The target was a DUF2513 domain-containing protein.

Target sequence: MKRDMKLVFDVLVFIESTVTDCGPARIEILQELCTKRGVWDNSEAEDALVEEIMYQLHLLETGGLVVKTEMEPVGDQPDDIFYQLTWSGHDQLDSMRKVHSFT

Starting minibinder sequence: SREVLRQLREYFQGEFEEFKALLERDPEGFVEKMARYEAEAPEIIGRALRAVVGDQGDLSEAGQSMVEAYGRAAFARLWFDLHKALRDFRAAHQ

All structures and verdicts on binding came from computed models of the interface, not from measurement.

The first trial, Arg2→His/Glu38→Asp/Arg72→Val in the binder, sharply decreased predicted affinity. In the starting design, Arg2 on helix 1 formed a salt bridge with target Glu72, Arg72 on helix 3 formed another with target Glu28, and Glu38 on helix 2 only grazed target Thr35. The variant could not be placed reliably. Losing both charge pairs was a plausible cause, though no single replacement could be blamed, and the starting design remained the baseline.

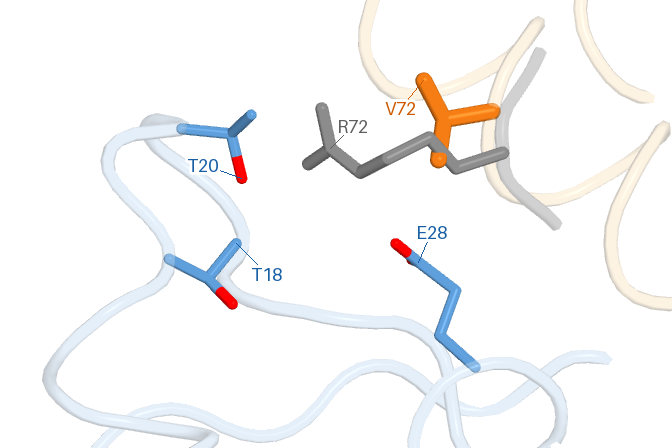
Arg72→Val near target Thr18, Thr20 and Glu28, with the old side chain gray, the new one orange and target residues blue. In every panel, a dashed line is a polar contact in that particular model; the text counts only contacts that most of the models share.

Tyr70→Phe gave a better predicted binder and became the baseline. With or without its hydroxyl, this helix 3 ring lay against target Met71 and Phe82, a nonpolar patch that probably offered little to a polar group. Elsewhere, binder Arg2 added packing with target Glu72 and a salt bridge to target Asp80, while binder Phe80 reached target Cys34.

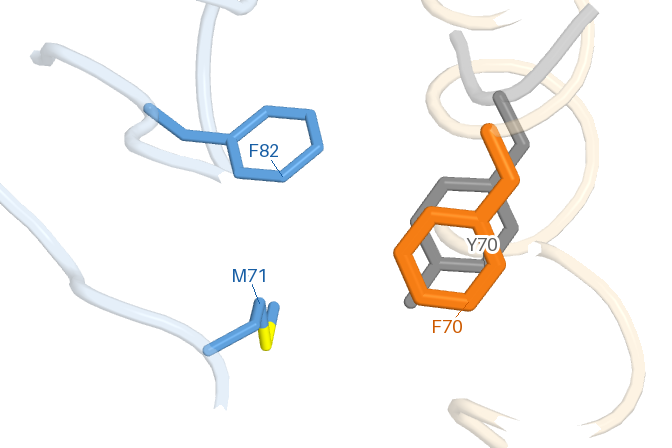
Tyr70→Phe beside target Met71 and Phe82.

Ala73→Lys/His83→Ile, both on helix 3, was strongly disfavored by the calculation. Ala73 had been just within reach of target Ala25, Ile27 and Glu28, and His83 had rested on target Trp40. No dependable complex emerged. A long lysine may have lacked room, or a branched isoleucine may have been a poor substitute for the flat imidazole.

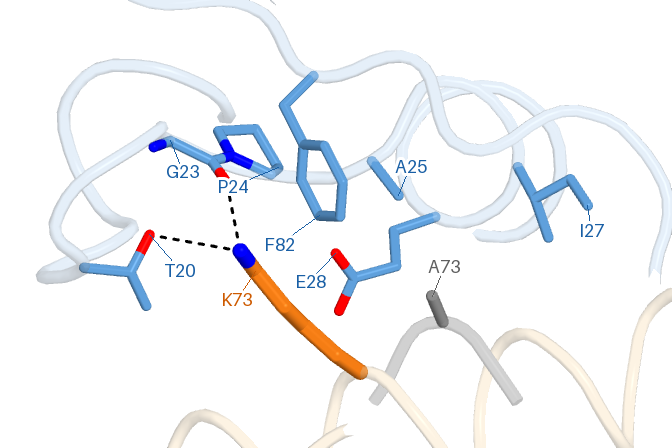
Ala73→Lys among target residues including Ala25, Ile27, Glu28 and Phe82.

With Ser65→Gln/Trp79→Met/Lys84→Arg, predicted binding was improved, and all three helix 3 replacements were carried forward. Gln65 preserved the serine's hydrogen bond to the backbone of target Asp21, while Met79 stayed against target Gln31 but gave up target Trp40. Lys84 had lacked a steady partner, whereas Arg84 lay along target Glu46 and formed salt bridges with it and target Asp47. A broad guanidinium spanning two carboxylates offered an attractive explanation, but it was not tested alone.

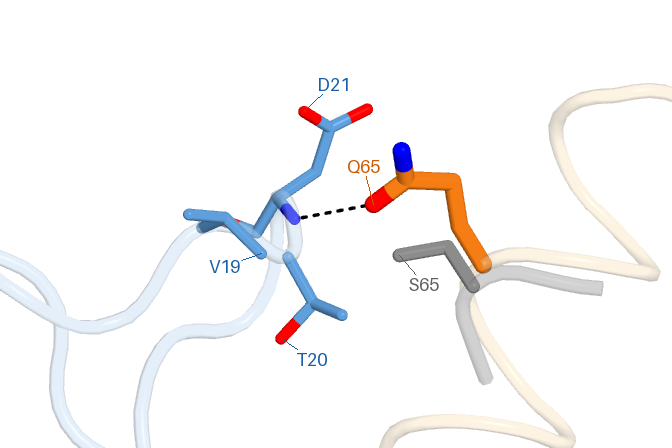
Ser65→Gln beside target Val19, Thr20 and Asp21.

Ala76→Ser/His83→Arg was predicted to diminish binding relative to this new baseline. Binder residue 76, in the middle of helix 3, still met target Ile27 and Glu28, and residue 83 still met target Trp40. Since the partners stayed the same, the contacts did not explain the decline.

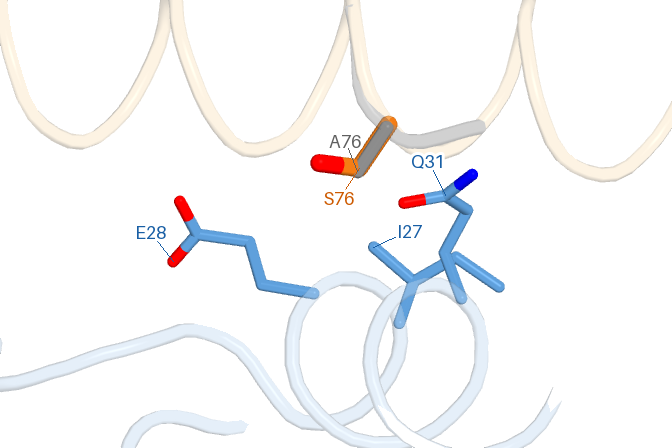
Ala76→Ser with target Ile27, Glu28 and Gln31.

His83→Leu/Arg87→Asp made a much poorer predicted binder. Leucine maintained contact with target Trp40. Arg87, toward the end of helix 3, had touched target Ser43 and paired with target Glu46, and aspartate put a negative charge beside that same carboxylate, probably turning attraction into repulsion. Binder Gln65 also lost its hydrogen bond to the backbone of target Asp21.

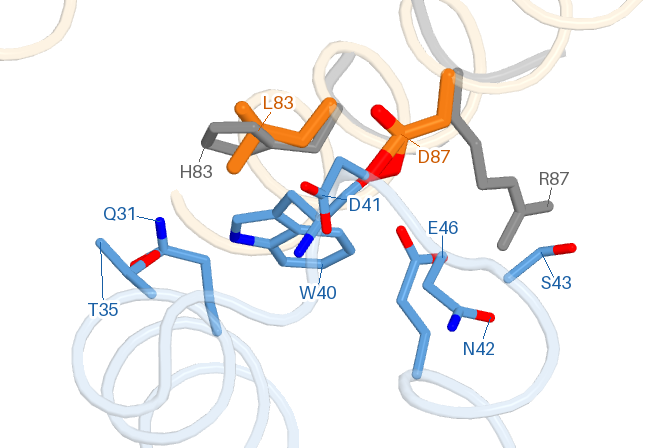
Arg87→Asp and His83→Leu near target Trp40, Ser43 and Glu46.

Predicted affinity decreased steeply with Pro42→Asp/His83→Tyr. Position 42 on binder helix 2 had no lasting target contact as either residue, and tyrosine sat against target Trp40 as histidine had. The hydrogen bond from binder Gln65 disappeared again, but the contacts gave little account of so large a drop. An effect of the proline replacement on the binder's own fold could not be excluded.

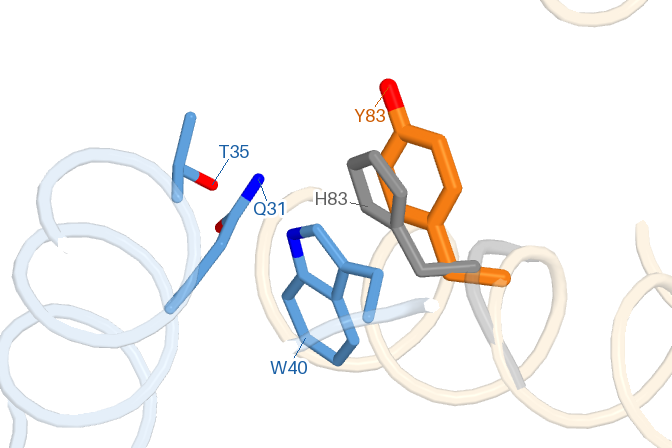
His83→Tyr with target Gln31, Thr35 and Trp40.

Leu5→Arg/Arg9→Ser, on helix 1, increased predicted affinity and entered the baseline. Previously, Leu5 had leaned on target Asp80 while Arg9 supplied the salt bridge to it. Ser9 made no steady contact, but Arg5 took over that bridge, lay against target Met71 and Val74, and hydrogen-bonded to the backbone of target Glu72. Moving the arginine back one helical turn apparently let both its aliphatic stem and its charged tip engage this loop. Binder Arg77 also gained contacts with target Gln77 and Asp79.

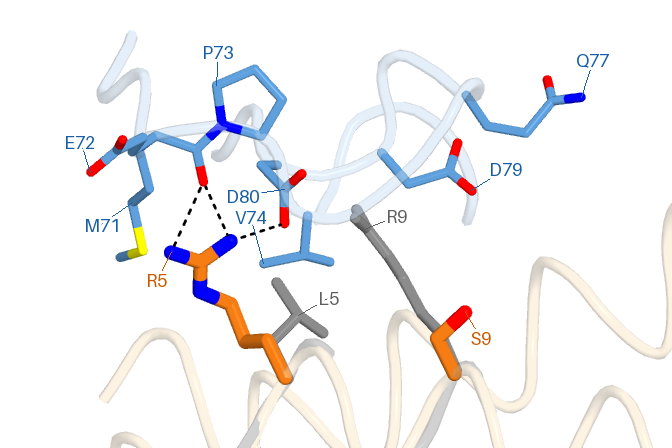
Leu5→Arg and Arg9→Ser beside target Met71, Glu72, Val74 and Asp80.

The calculation heavily disfavored Gln65→His/Arg84→Tyr. Gln65 had packed against target Asp21, which histidine only brushed, and Tyr84 scarcely reached target Glu46 and Asp47, the arginine's salt-bridge partners. Binder Arg87 picked up target Asp47, while binder Arg77 let go of target Gln77. The result fitted a preference for positive charge at position 84, although the two replacements could not be separated.

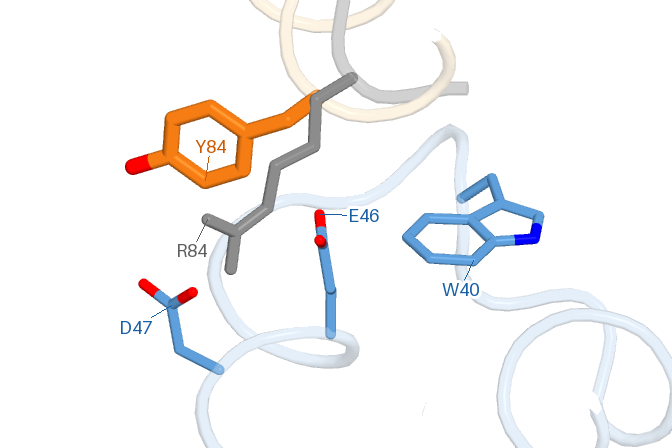
Arg84→Tyr near target Trp40, Glu46 and Asp47.

For Arg72→Lys/Arg77→Asp/Arg87→Ala, predicted binding was greatly reduced. These arginines had paired with target Glu28, Asp79 and Glu46, respectively. Lysine conserved the first charge, but aspartate reversed the second and alanine removed the third. With no trustworthy placement of the variant, a poorer electrostatic match to this acidic surface remained an inference.

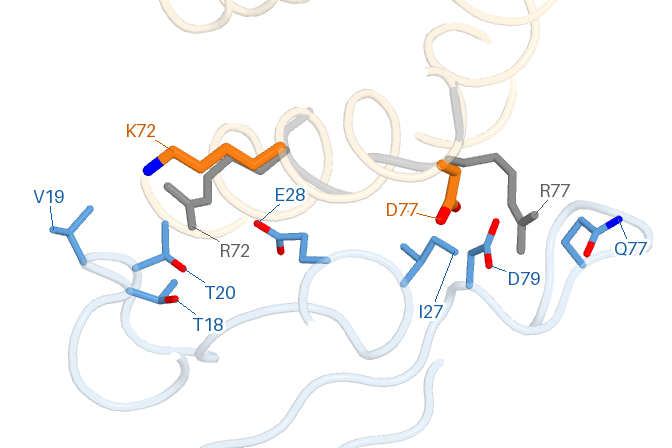
Arg77→Asp and Arg72→Lys, with the variant overlaid on the baseline pose, near target Glu28, Gln77 and Asp79.

Arg2→Val left predicted binding essentially unchanged and was not adopted. The arginine had contacted target Glu72 and Val74, with a salt bridge to the former and a hydrogen bond to the backbone of target Pro73. Valine retained only the packing with target Glu72. Those polar contacts near the binder's terminus therefore seemed to contribute little, perhaps because water competed well for them.

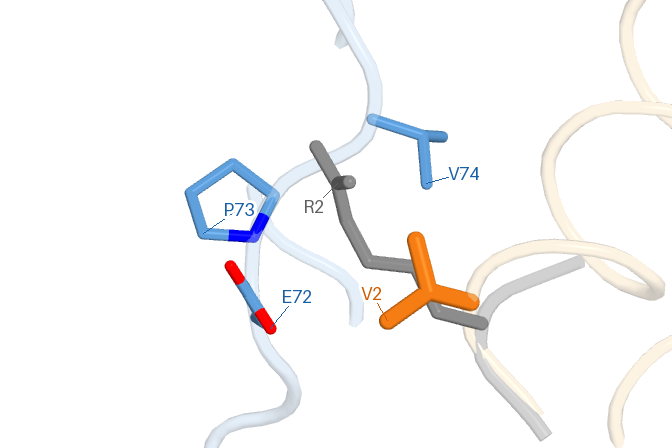
Arg2→Val beside target Glu72, Pro73 and Val74.

The His83→Leu/Arg87→His variant was a far poorer predicted binder. In the baseline, both original residues touched target Trp40, and Arg87 also reached target Ser43 and Glu46. The new complex was too uncertain to read, but a shorter, mostly neutral histidine would hardly be expected to sustain the arginine's salt bridge.

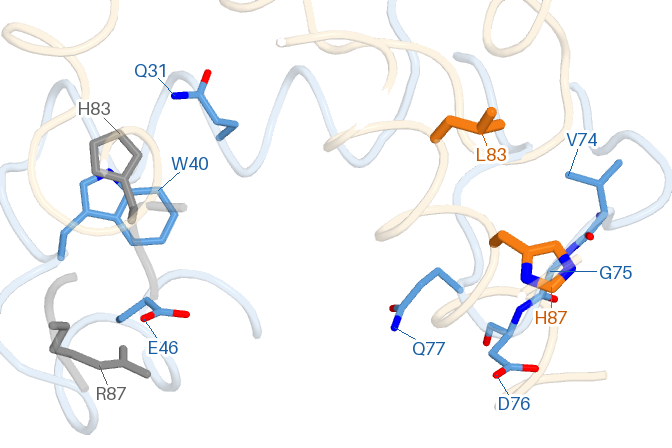
Arg87→His and His83→Leu, with the variant superposed on the baseline pose and target residues including Gln31, Trp40 and Glu46.

Ala69→Met/Ala76→Asn/Arg87→Tyr brought a large decrease in predicted affinity. Ala69 had sat against target Thr20, Ala76 against target Ile27 and Glu28, and Arg87 had paired with target Glu46. Again no reliable arrangement was found. Crowding at the two alanine sites and loss of the charge pair were both reasonable suspects.

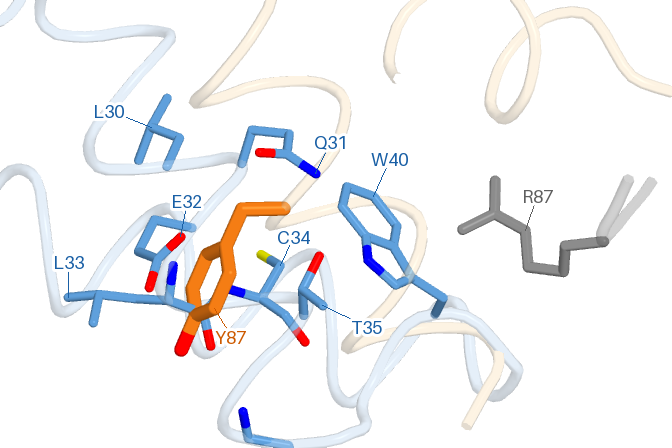
Arg87→Tyr, with the variant overlaid on the baseline pose, near target Gln31, Thr35 and Trp40.

On its own, Ala76→Ile was predicted to diminish binding severely. Isoleucine kept the alanine's contacts with target Ile27 and Glu28 and added target Gln31. Some salt bridges appeared elsewhere, but neighboring binder Arg77 lost its packing with target Ile27 and its hydrogen bond to target Gln77, and binder Glu68 left target Thr20. The helix probably approached too closely here to accept a branched side chain without disturbing its neighbors.

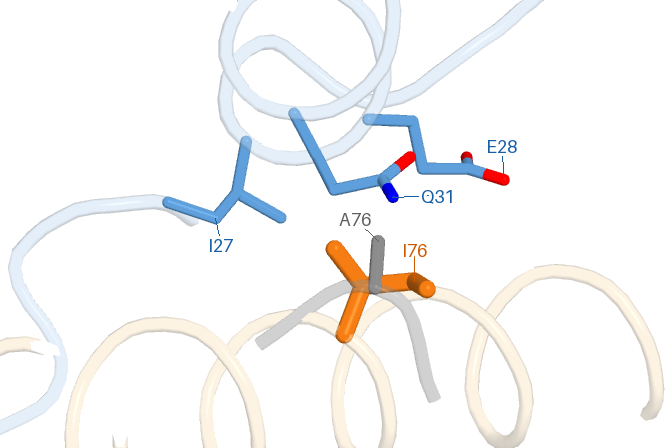
Ala76→Ile with target Ile27, Glu28 and Gln31.

Predicted binding was also much reduced by His83→Val. Both side chains touched target Trp40, and no other contact changed, so the contacts left the cause open. Histidine's flat, polar ring may have suited the indole better. This trial did isolate position 83, suggesting that replacing the histidine could have contributed to the earlier combined losses.

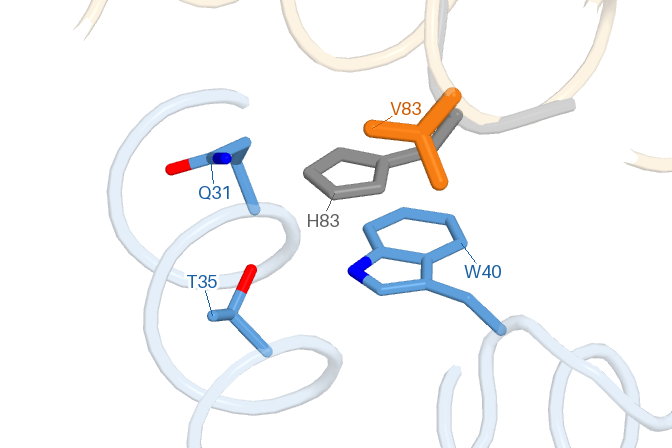
His83→Val beside target Gln31, Thr35 and Trp40.

Phe70→Tyr/Phe80→Trp/His83→Arg yielded a poorer predicted binder. With its hydroxyl restored, binder residue 70 only skimmed target Met71 and Phe82, in keeping with the earlier preference for phenylalanine. Trp80 occupied the same site as Phe80, among target Ile27, Leu30, Gln31, Trp40 and Val50, and extended to target Cys34, while Arg83 stayed on target Trp40. Any of the three could have contributed.

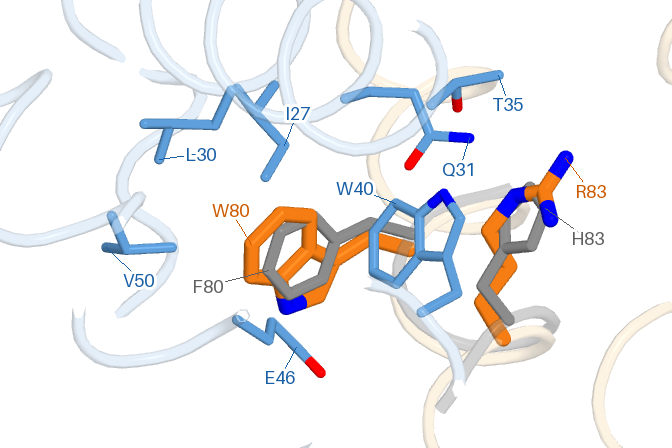
Phe80→Trp and His83→Arg among target Ile27, Leu30, Gln31, Trp40 and Val50.

Arg2→Met/Ala76→Leu was disfavored by a wide margin in the calculation. The binder shifted on the target: Leu76 traded target Ile27 for Gln31, and Met2 met target Cys22 and Met71 instead of Glu72 and Val74. Binder Arg5 lost its hold on target Glu72, Val74 and Asp80. Since position 2 had tolerated valine and position 76 had not tolerated isoleucine, bulk at 76 was the likelier cause.

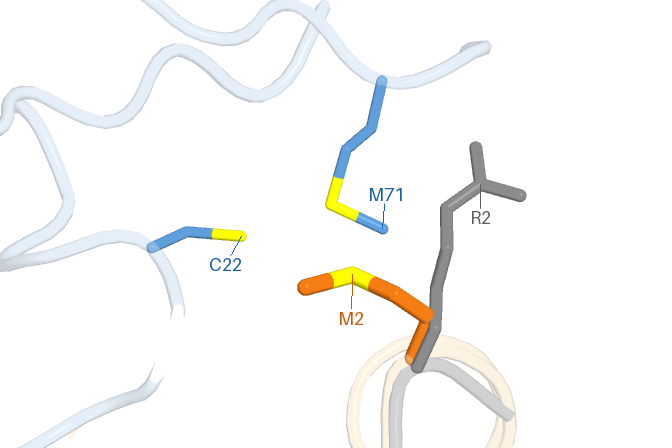
Arg2→Met near target Cys22 and Met71, with the old binder superposed on the new pose.

Ala51→Val made no appreciable difference to predicted affinity, and the baseline was retained. Neither side chain at this helix 2 position made steady contact with the target, so the added bulk presumably had little bearing on the interface.

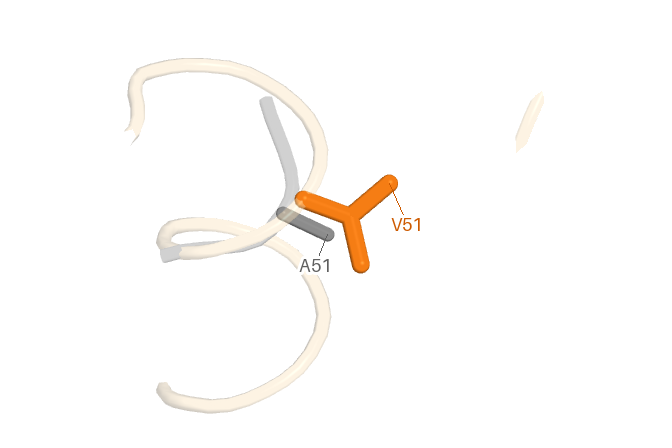
Ala51→Val, with no target residue near enough to be drawn.

After Arg77→Tyr/Phe80→Thr, predicted binding was about the same, and the pair was not kept. Tyr77 still lay against target Ile27 and Gln77 and added target Pro78, but lacked the arginine's hydrogen bond and its salt bridge to target Asp79. Of the phenylalanine's largely hydrophobic site, Thr80 reached only target Trp40. Gains elsewhere, including a hydrogen bond from binder His83 to that tryptophan, may have compensated, but the contacts did not fully explain this tolerance.

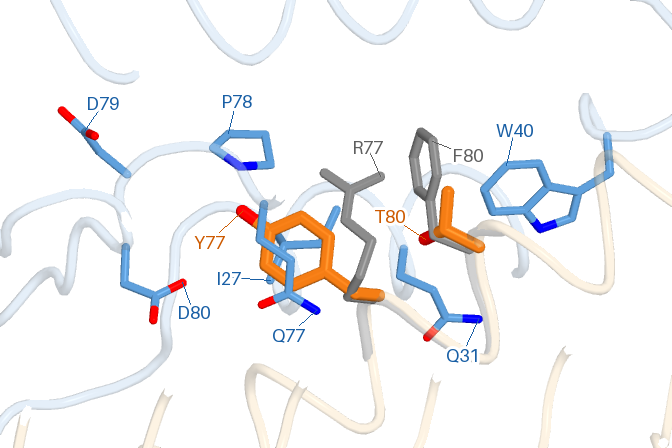
Arg77→Tyr and Phe80→Thr with target Ile27, Trp40, Gln77, Pro78 and Asp79.

The best design carried Leu5→Arg/Arg9→Ser/Ser65→Gln/Tyr70→Phe/Trp79→Met/Lys84→Arg. It was a far better predicted binder than the start, and its interface was modelled with confidence.

Final sequence: SREVRRQLSEYFQGEFEEFKALLERDPEGFVEKMARYEAEAPEIIGRALRAVVGDQGDLSEAGQQMVEAFGRAAFARLMFDLHRALRDFRAAHQ

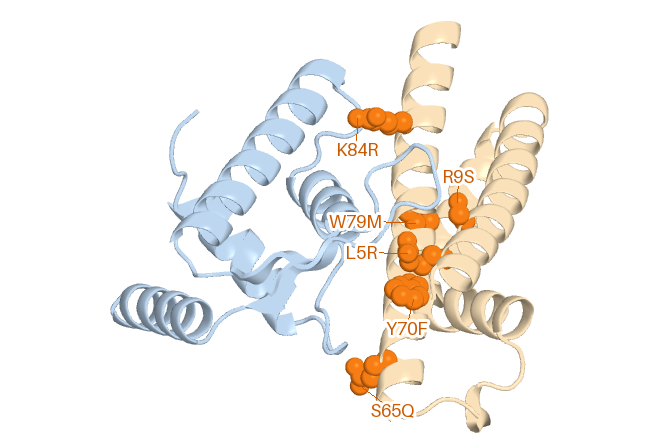
The whole final complex, with the target pale blue, the binder pale orange and side chains that differ from the start as orange spheres.

Overall, the predictions favored a binder that laid helix 3 along the target and met its acidic residues with arginines. Binder Arg84 and Arg87 served the patch at target Glu46 and Asp47, Arg72 paired with target Glu28, and Arg5 on helix 1, introduced together with Ser9, engaged target Asp80 and the adjoining loop. Between these charges, the preferences established by single replacements were a nonpolar Phe70 against target Met71 and Phe82, a small Ala76 against target Ile27 and Glu28, and His83 against target Trp40. Binder Gln65 and Met79 were compatible with this arrangement, though their own contributions were unresolved.

The calculation was more permissive at binder positions 2 and 51, and accepted Tyr77 with Thr80 despite the extensive contacts they displaced. It argued against enlarging Ala76, replacing His83 or restoring the hydroxyl at position 70. It also disfavored every variant that lost Arg72, Arg84 or Arg87, or that pointed an aspartate at a target carboxylate, although those changes always came with other replacements.